# A helical minibinder against the acetate CoA-transferase beta subunit

## The starting design

The starting design is a minibinder of 65 residues, folded into three helices and set against the beta subunit of acetate CoA/acetoacetate CoA-transferase. All structures and changes in binding described here come from computer prediction, and none is measured in the laboratory.

Target sequence: MFEYKEDKTKIAKRIARIFKDGDYVNLGIGLPTLVGNYVPEDVHIVLQSENGFLGLGEAPGEENFNPDIVNAGGVPCTIIEGACFFDSATSFGIIRGGHLDYTVLGVLEADQEGNLANYMIPGKMVPGMGGAMDLLTGAKKVIAATVHFDKKGNSKMVHSCSLPLTAKGEVDIIVTDLGMFEVKEGNFILKEYFAPATPEWIVENTRGNIVIDPECREFKF

Starting binder sequence: GPEEYFYEISRLIMMILRAGPNFEERRKLSEIVMELEQSNLDEEELIDLIRKFRELYEEVVRRNQ

The binder's first helix lays Phe6, Tyr7, Ile13 and Met14 across a mostly nonpolar surface that includes target Leu108, Tyr119, Ile121, Val126 and Leu163. Its second helix follows the target segment from Ile29 to Thr33, combining packing by binder Val33 and Met34 with hydrogen bonds from binder Ser30 and Glu37. The following loop meets target Lys151 and Lys152, and Glu45, in the binder's third helix, forms a salt bridge with that same Lys151.

Each candidate carries an edit to the working design, meaning the best design so far, and is compared with it.

## E37L

Replacing Glu37 in the binder's second helix with leucine brings a large predicted loss. The glutamate hydrogen-bonds to the backbone of target Leu31, while its own backbone bonds to target Lys156. Leucine has no polar side-chain group, so a missing anchor is a plausible cause. The candidate cannot be placed reliably on the target, however, and its contacts are unknown. Glu37 stays.

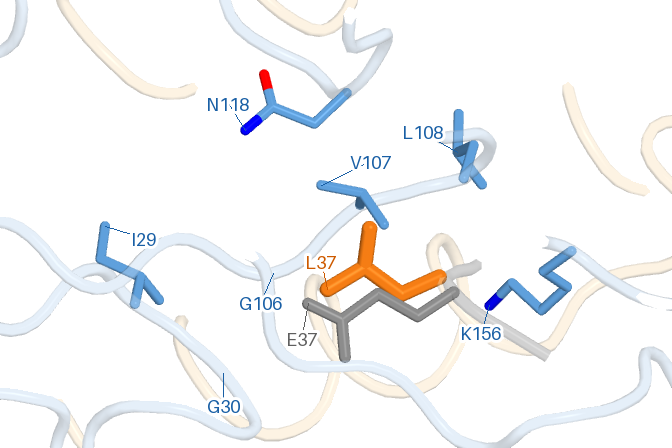
E37L near target Ile29, Gly30, Leu108 and Lys156, with the old side chain in gray, the new one in orange and target residues in blue. Here and below, any dashes link polar atoms that lie close in one sampled model; the text follows the consensus of the predictions, so the two can differ.

## S30D

With aspartate in place of Ser30, also in the second helix, the candidate ranks higher. Serine hydrogen-bonds to target Thr33 and to the backbone of target Gly30. Aspartate keeps the backbone bond, gives up the one to Thr33 and rests against both residues. Elsewhere, binder Phe6 parts from target Pro164, and binder Leu41 from target Leu163. A somewhat larger polar group may fill this site better while still satisfying the backbone. S30D enters the working design.

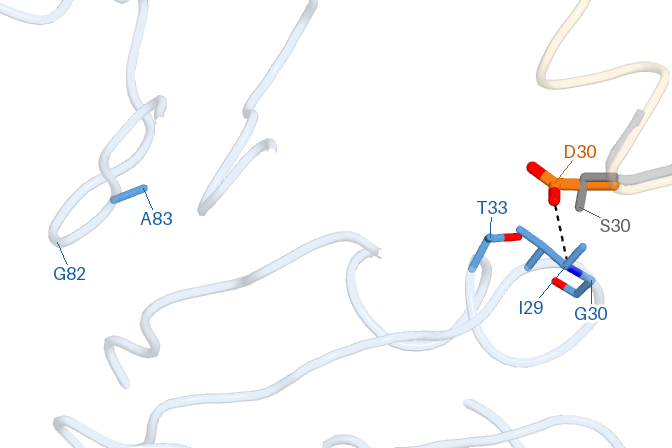
S30D beside target Ile29, Gly30 and Thr33.

## M34T

Predicted binding is much weaker when binder Met34, a helical turn further on, becomes threonine. Methionine lies against target Lys8, Gly30 and Leu31. Threonine still touches Lys8 and adds a hydrogen bond to the Leu31 backbone, but the packing against Gly30 and Leu31 disappears. Binder Asp30 also loses its packing against target Gly30, and binder Gln38 its backbone bond with target Lys151. The new hydrogen bond apparently cannot replace a long nonpolar side chain, and Met34 is retained.

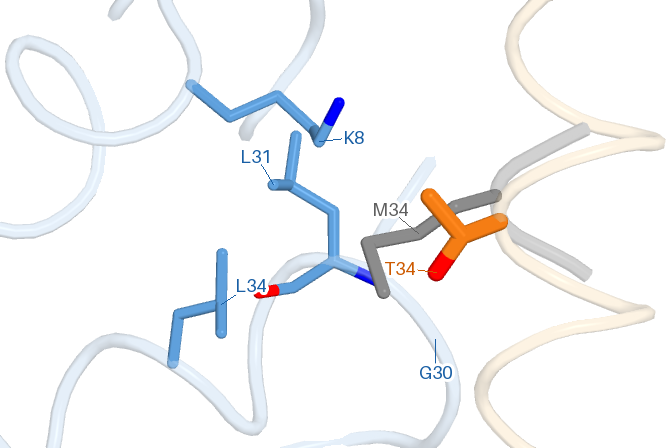
M34T among target Lys8, Gly30, Leu31 and Leu34.

## D30Y

Tyrosine at binder position 30 ranks far lower than aspartate. It touches target Gly30, but lacks both the hydrogen bond to that residue's backbone and the contact with target Thr33. Its hydroxyl sits at the far end of a rigid ring, probably too distant to do the work of a short polar group. The working design keeps Asp30.

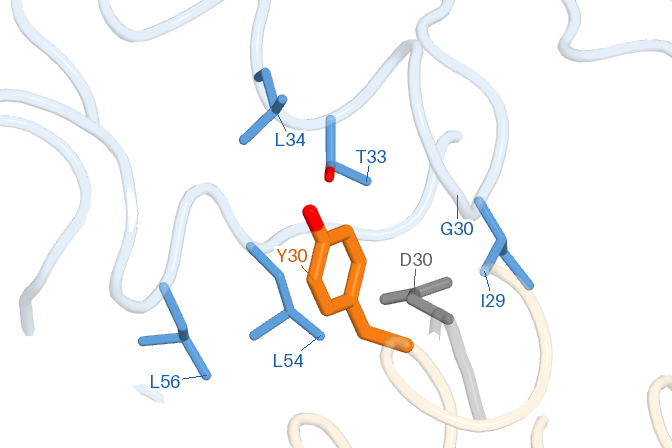
D30Y with target Ile29, Gly30, Thr33 and Leu34.

## E37L again

Made this time in the design carrying Asp30, E37L has a strongly negative predicted effect. Once more there is no dependable model of the bound candidate from which to read contacts. The repeated result suggests that aspartate at position 30 does not make the bond from binder Glu37 to the target Leu31 backbone dispensable. The edit is set aside.

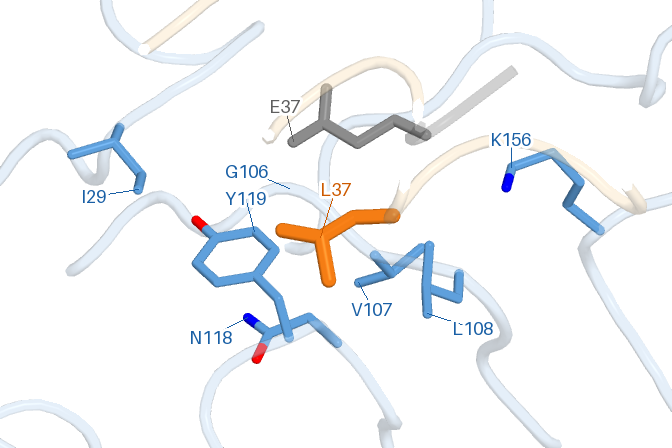
E37L, laid onto the earlier design's pose, near target Ile29, Leu108, Tyr119 and Lys156.

## L36M

Exchanging Leu36 in the binder's second helix for methionine leaves predicted binding about the same. Both side chains lean on target Leu108, and methionine also reaches target Tyr119. Meanwhile, binder Tyr7 loses touch with target Lys124, and binder Met14 with target Met125. These changes may offset each other, and Leu36 remains.

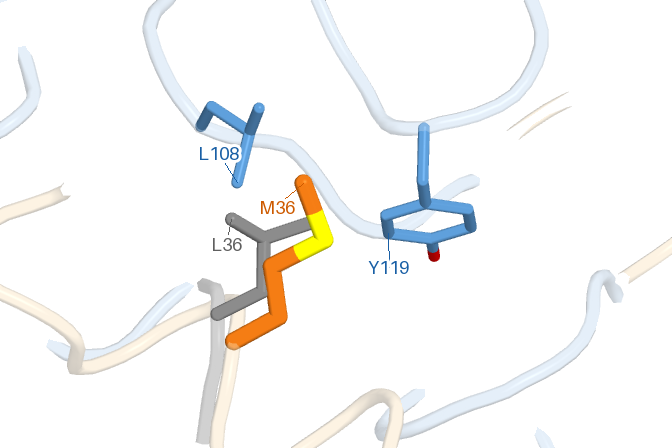
L36M next to target Leu108 and Tyr119.

## M34L

The candidate with leucine at position 34 is expected to be a weaker binder. Leucine meets target Lys8, Gly30 and Leu31, just as methionine does, so its own partners do not explain the result. Nearby, binder Asp30 no longer presses on target Gly30, and the backbone bond between binder Gln38 and target Lys151 is lost. The branched side chain may seat the helix a little differently. Methionine is kept.

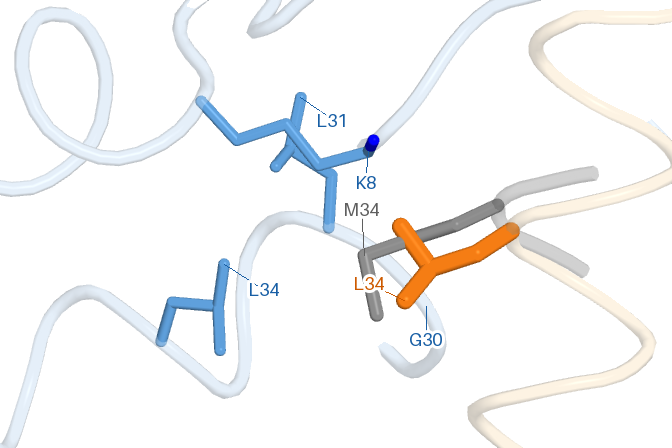
M34L with target Lys8, Gly30, Leu31 and Leu34.

## S10A

Changing Ser10 in the binder's first helix to alanine gives a predicted loss. The serine hydroxyl hydrogen-bonds to the backbone of target Tyr119, whereas alanine only grazes that residue. Since the edit removes just the hydroxyl, the missing bond is the likely cause. Ser10 stays in the working design.

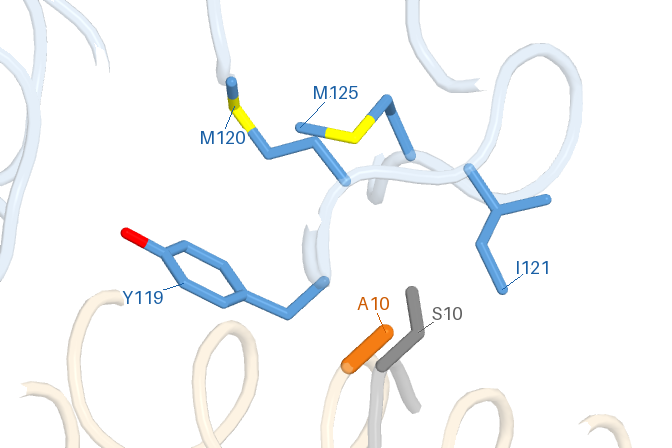
S10A beside target Tyr119, Met120 and Ile121.

## V33W

Tryptophan in place of Val33, in the binder's second helix, ranks far lower. Valine nestles among target Ile29, Gly30 and Tyr119. Tryptophan keeps these partners and extends to target Leu108 and Asn118, and the first helix gains contacts too, although binder Asp30 separates from target Thr33. Touching more of the target need not mean fitting it better: the bulky ring may disturb how the second helix sits. The edit is not carried forward.

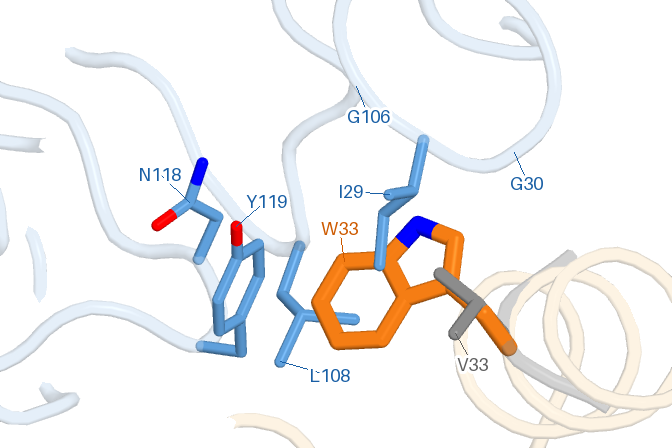
V33W among target Ile29, Gly30, Leu108, Asn118 and Tyr119.

## M34S

Shortening binder Met34 to serine makes predicted binding much weaker. Serine scarcely reaches target Lys8, Gly30 and Leu31, all of which methionine covers. New contacts from binder Arg26 to target Ile29 and from binder Glu37 to target Gly106 evidently do not compensate. Together with threonine and leucine, this result suggests that the site needs nonpolar reach and prefers an unbranched chain. Met34 again remains.

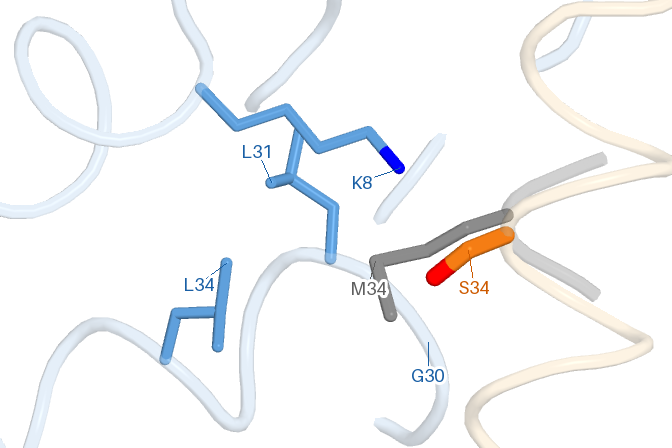
M34S near target Lys8, Gly30, Leu31 and Leu34.

## V33I

The predicted effect of isoleucine at binder position 33 is negative. It touches target Ile29, Gly30 and Tyr119 as valine does, while binder Met14 loses contact with target Met125. The local contacts offer no clear explanation. A tight space would account for both variants here, with a single added carbon costing less than a tryptophan ring. Val33 is retained.

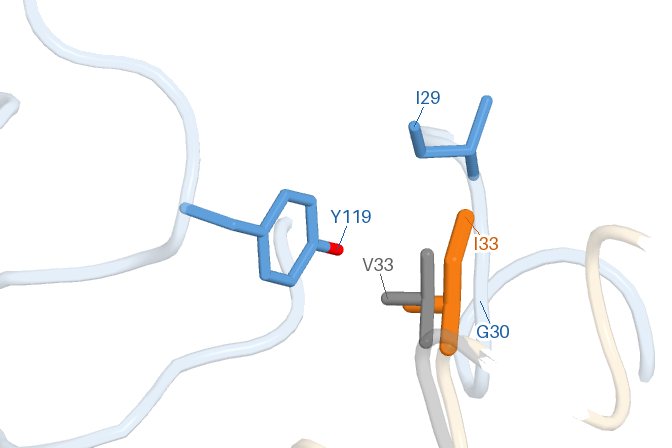
V33I against target Ile29, Gly30 and Tyr119.

## D30F

A large predicted loss follows when binder Asp30 becomes phenylalanine. The ring lies against target Gly30 and Leu34, but it cannot hydrogen-bond to the Gly30 backbone and no longer meets target Thr33. The backbone bond from binder Gln38 to target Lys151 also goes. As with tyrosine, aromatic packing seems a poor substitute for a compact polar contact, and Asp30 stays.

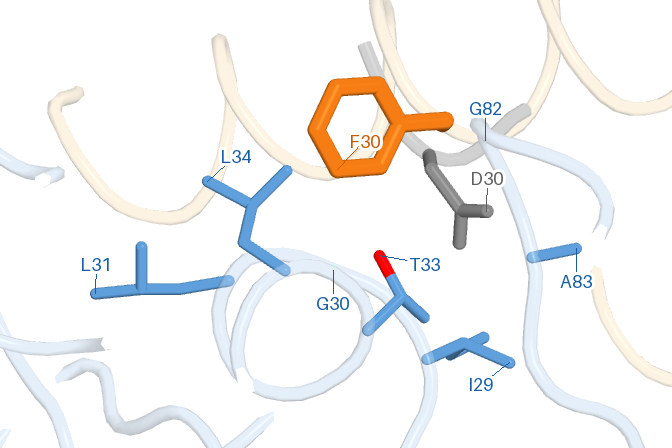
D30F with target Gly30, Leu31, Thr33 and Leu34.

## F6L

Leucine in place of Phe6, in the binder's first helix, yields a predicted gain. Both side chains rest on target Leu108 and Leu163, so the contacts alone do not explain the difference. One possibility is that a smaller aliphatic group fits between these leucines more comfortably than a flat ring. The edit is carried forward, making the working design F6L+S30D.

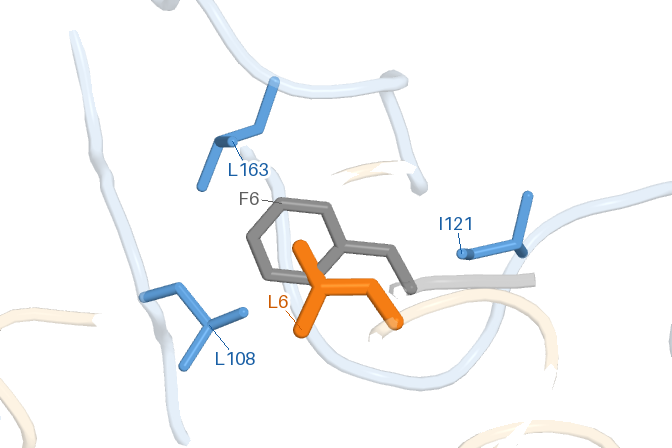
F6L among target Leu108, Ile121 and Leu163.

## S39R

With arginine replacing Ser39, in the loop after the binder's second helix, the candidate ranks lower. Serine only brushes target Asp150, and arginine makes similarly faint contact with Asp150 and Lys151. Its binder neighbors gain interactions: Asn40 hydrogen-bonds to target Asp150, Leu41 meets target Leu108, and Asp42 forms a salt bridge with target Lys152. These gains do not account for a loss, though added positive charge near the target's lysines might. Ser39 is kept.

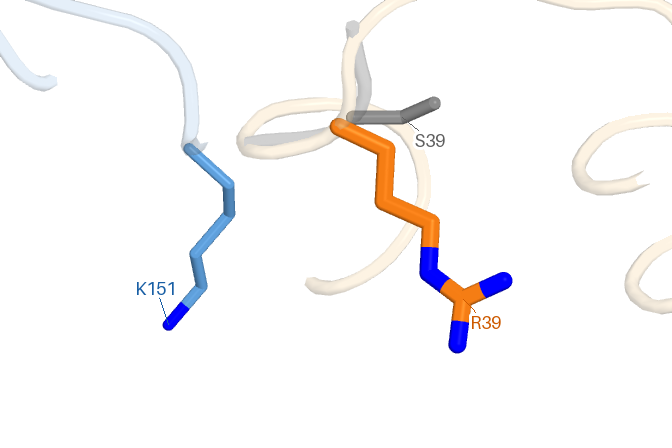
S39R near target Lys151.

## D30H

Histidine at binder position 30 is expected to give a weaker binder. It touches target Ile29 and Thr33 but gives up both the packing and the backbone hydrogen bond at target Gly30. Every ring tried at this position loses that bond, whereas serine and aspartate make it, which points to a need for a short polar side chain. The working design is unchanged.

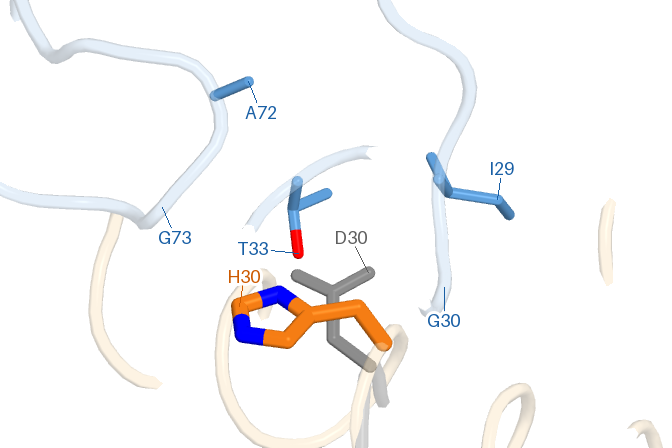
D30H beside target Ile29, Gly30 and Thr33.

## P2R

Swapping Pro2, at the start of the binder's first helix, for arginine has an essentially neutral predicted effect. Proline hardly reaches target Leu163, while the longer arginine settles against it. Extra contact at this edge of the interface seems to add little, and Pro2 remains.

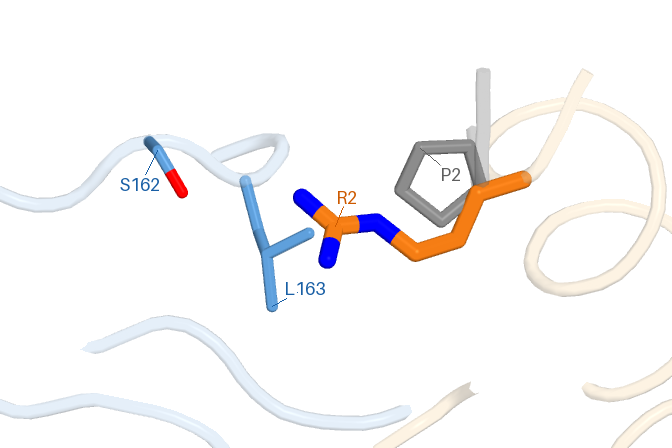
P2R next to target Ser162 and Leu163.

## M14I

Isoleucine in place of Met14, further along the binder's first helix, ranks about the same. Methionine spans target Met125 and Val126, and the shorter isoleucine touches only Met125. This nonpolar site appears more tolerant of branching than the one occupied by binder Met34. With no predicted gain, the edit is not adopted.

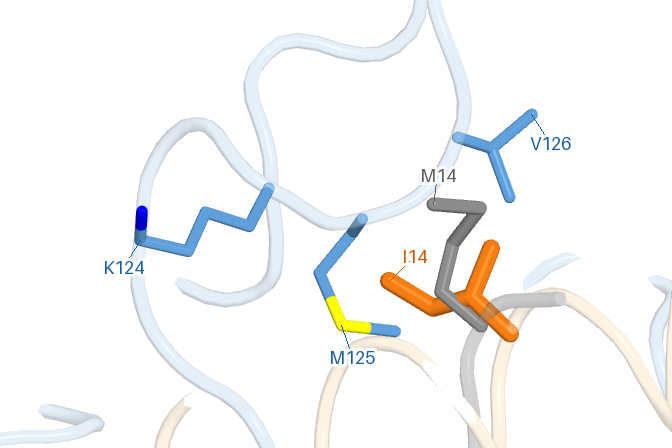
M14I with target Lys124, Met125 and Val126.

## The resulting design

The best design overall is F6L+S30D, which ranks far higher than the start and has a confidently predicted interface.

Final binder sequence: GPEEYLYEISRLIMMILRAGPNFEERRKLDEIVMELEQSNLDEEELIDLIRKFRELYEEVVRRNQ

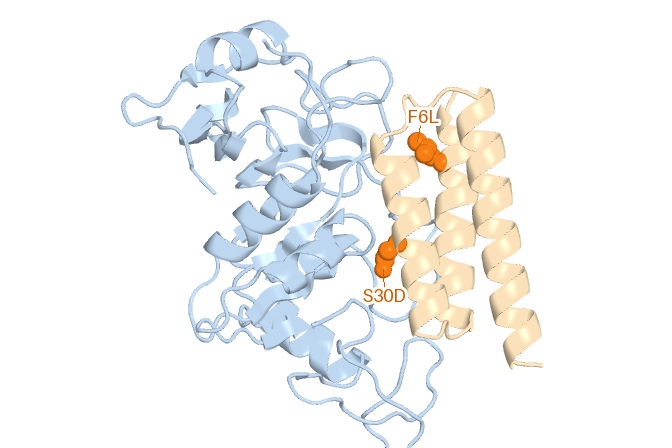
The whole final complex, with the target in pale blue, the binder in pale orange and the side chains changed by F6L+S30D as orange spheres.

## What this target wants from a binder

The predictions favor a second helix that fits closely along target Ile29, Gly30 and Leu31 and offers polar partners to the backbone there. Binder position 30 does best with a short hydrogen-bonding side chain, aspartate ahead of serine. Position 33 suits the compact valine, position 34 the long, unbranched methionine, and position 37 a glutamate, which in the final model bonds to both the backbone of target Leu31 and target Tyr119.

On the binder's first helix, the predictions favor leucine over phenylalanine at position 6, against target Leu108 and Leu163, and a serine hydroxyl at position 10 for the backbone of target Tyr119. Binder positions 2, 14 and 36 each tolerate the one alternative tried.

The changes to avoid in the binder are rings at position 30, extra bulk at 33, short or branched side chains at 34, nonpolar replacements at 10 and 37, and arginine at 39. Across these candidates, stronger predicted binding appears to depend more on side-chain fit and well-placed bonds to the target's backbone than on touching more of its surface.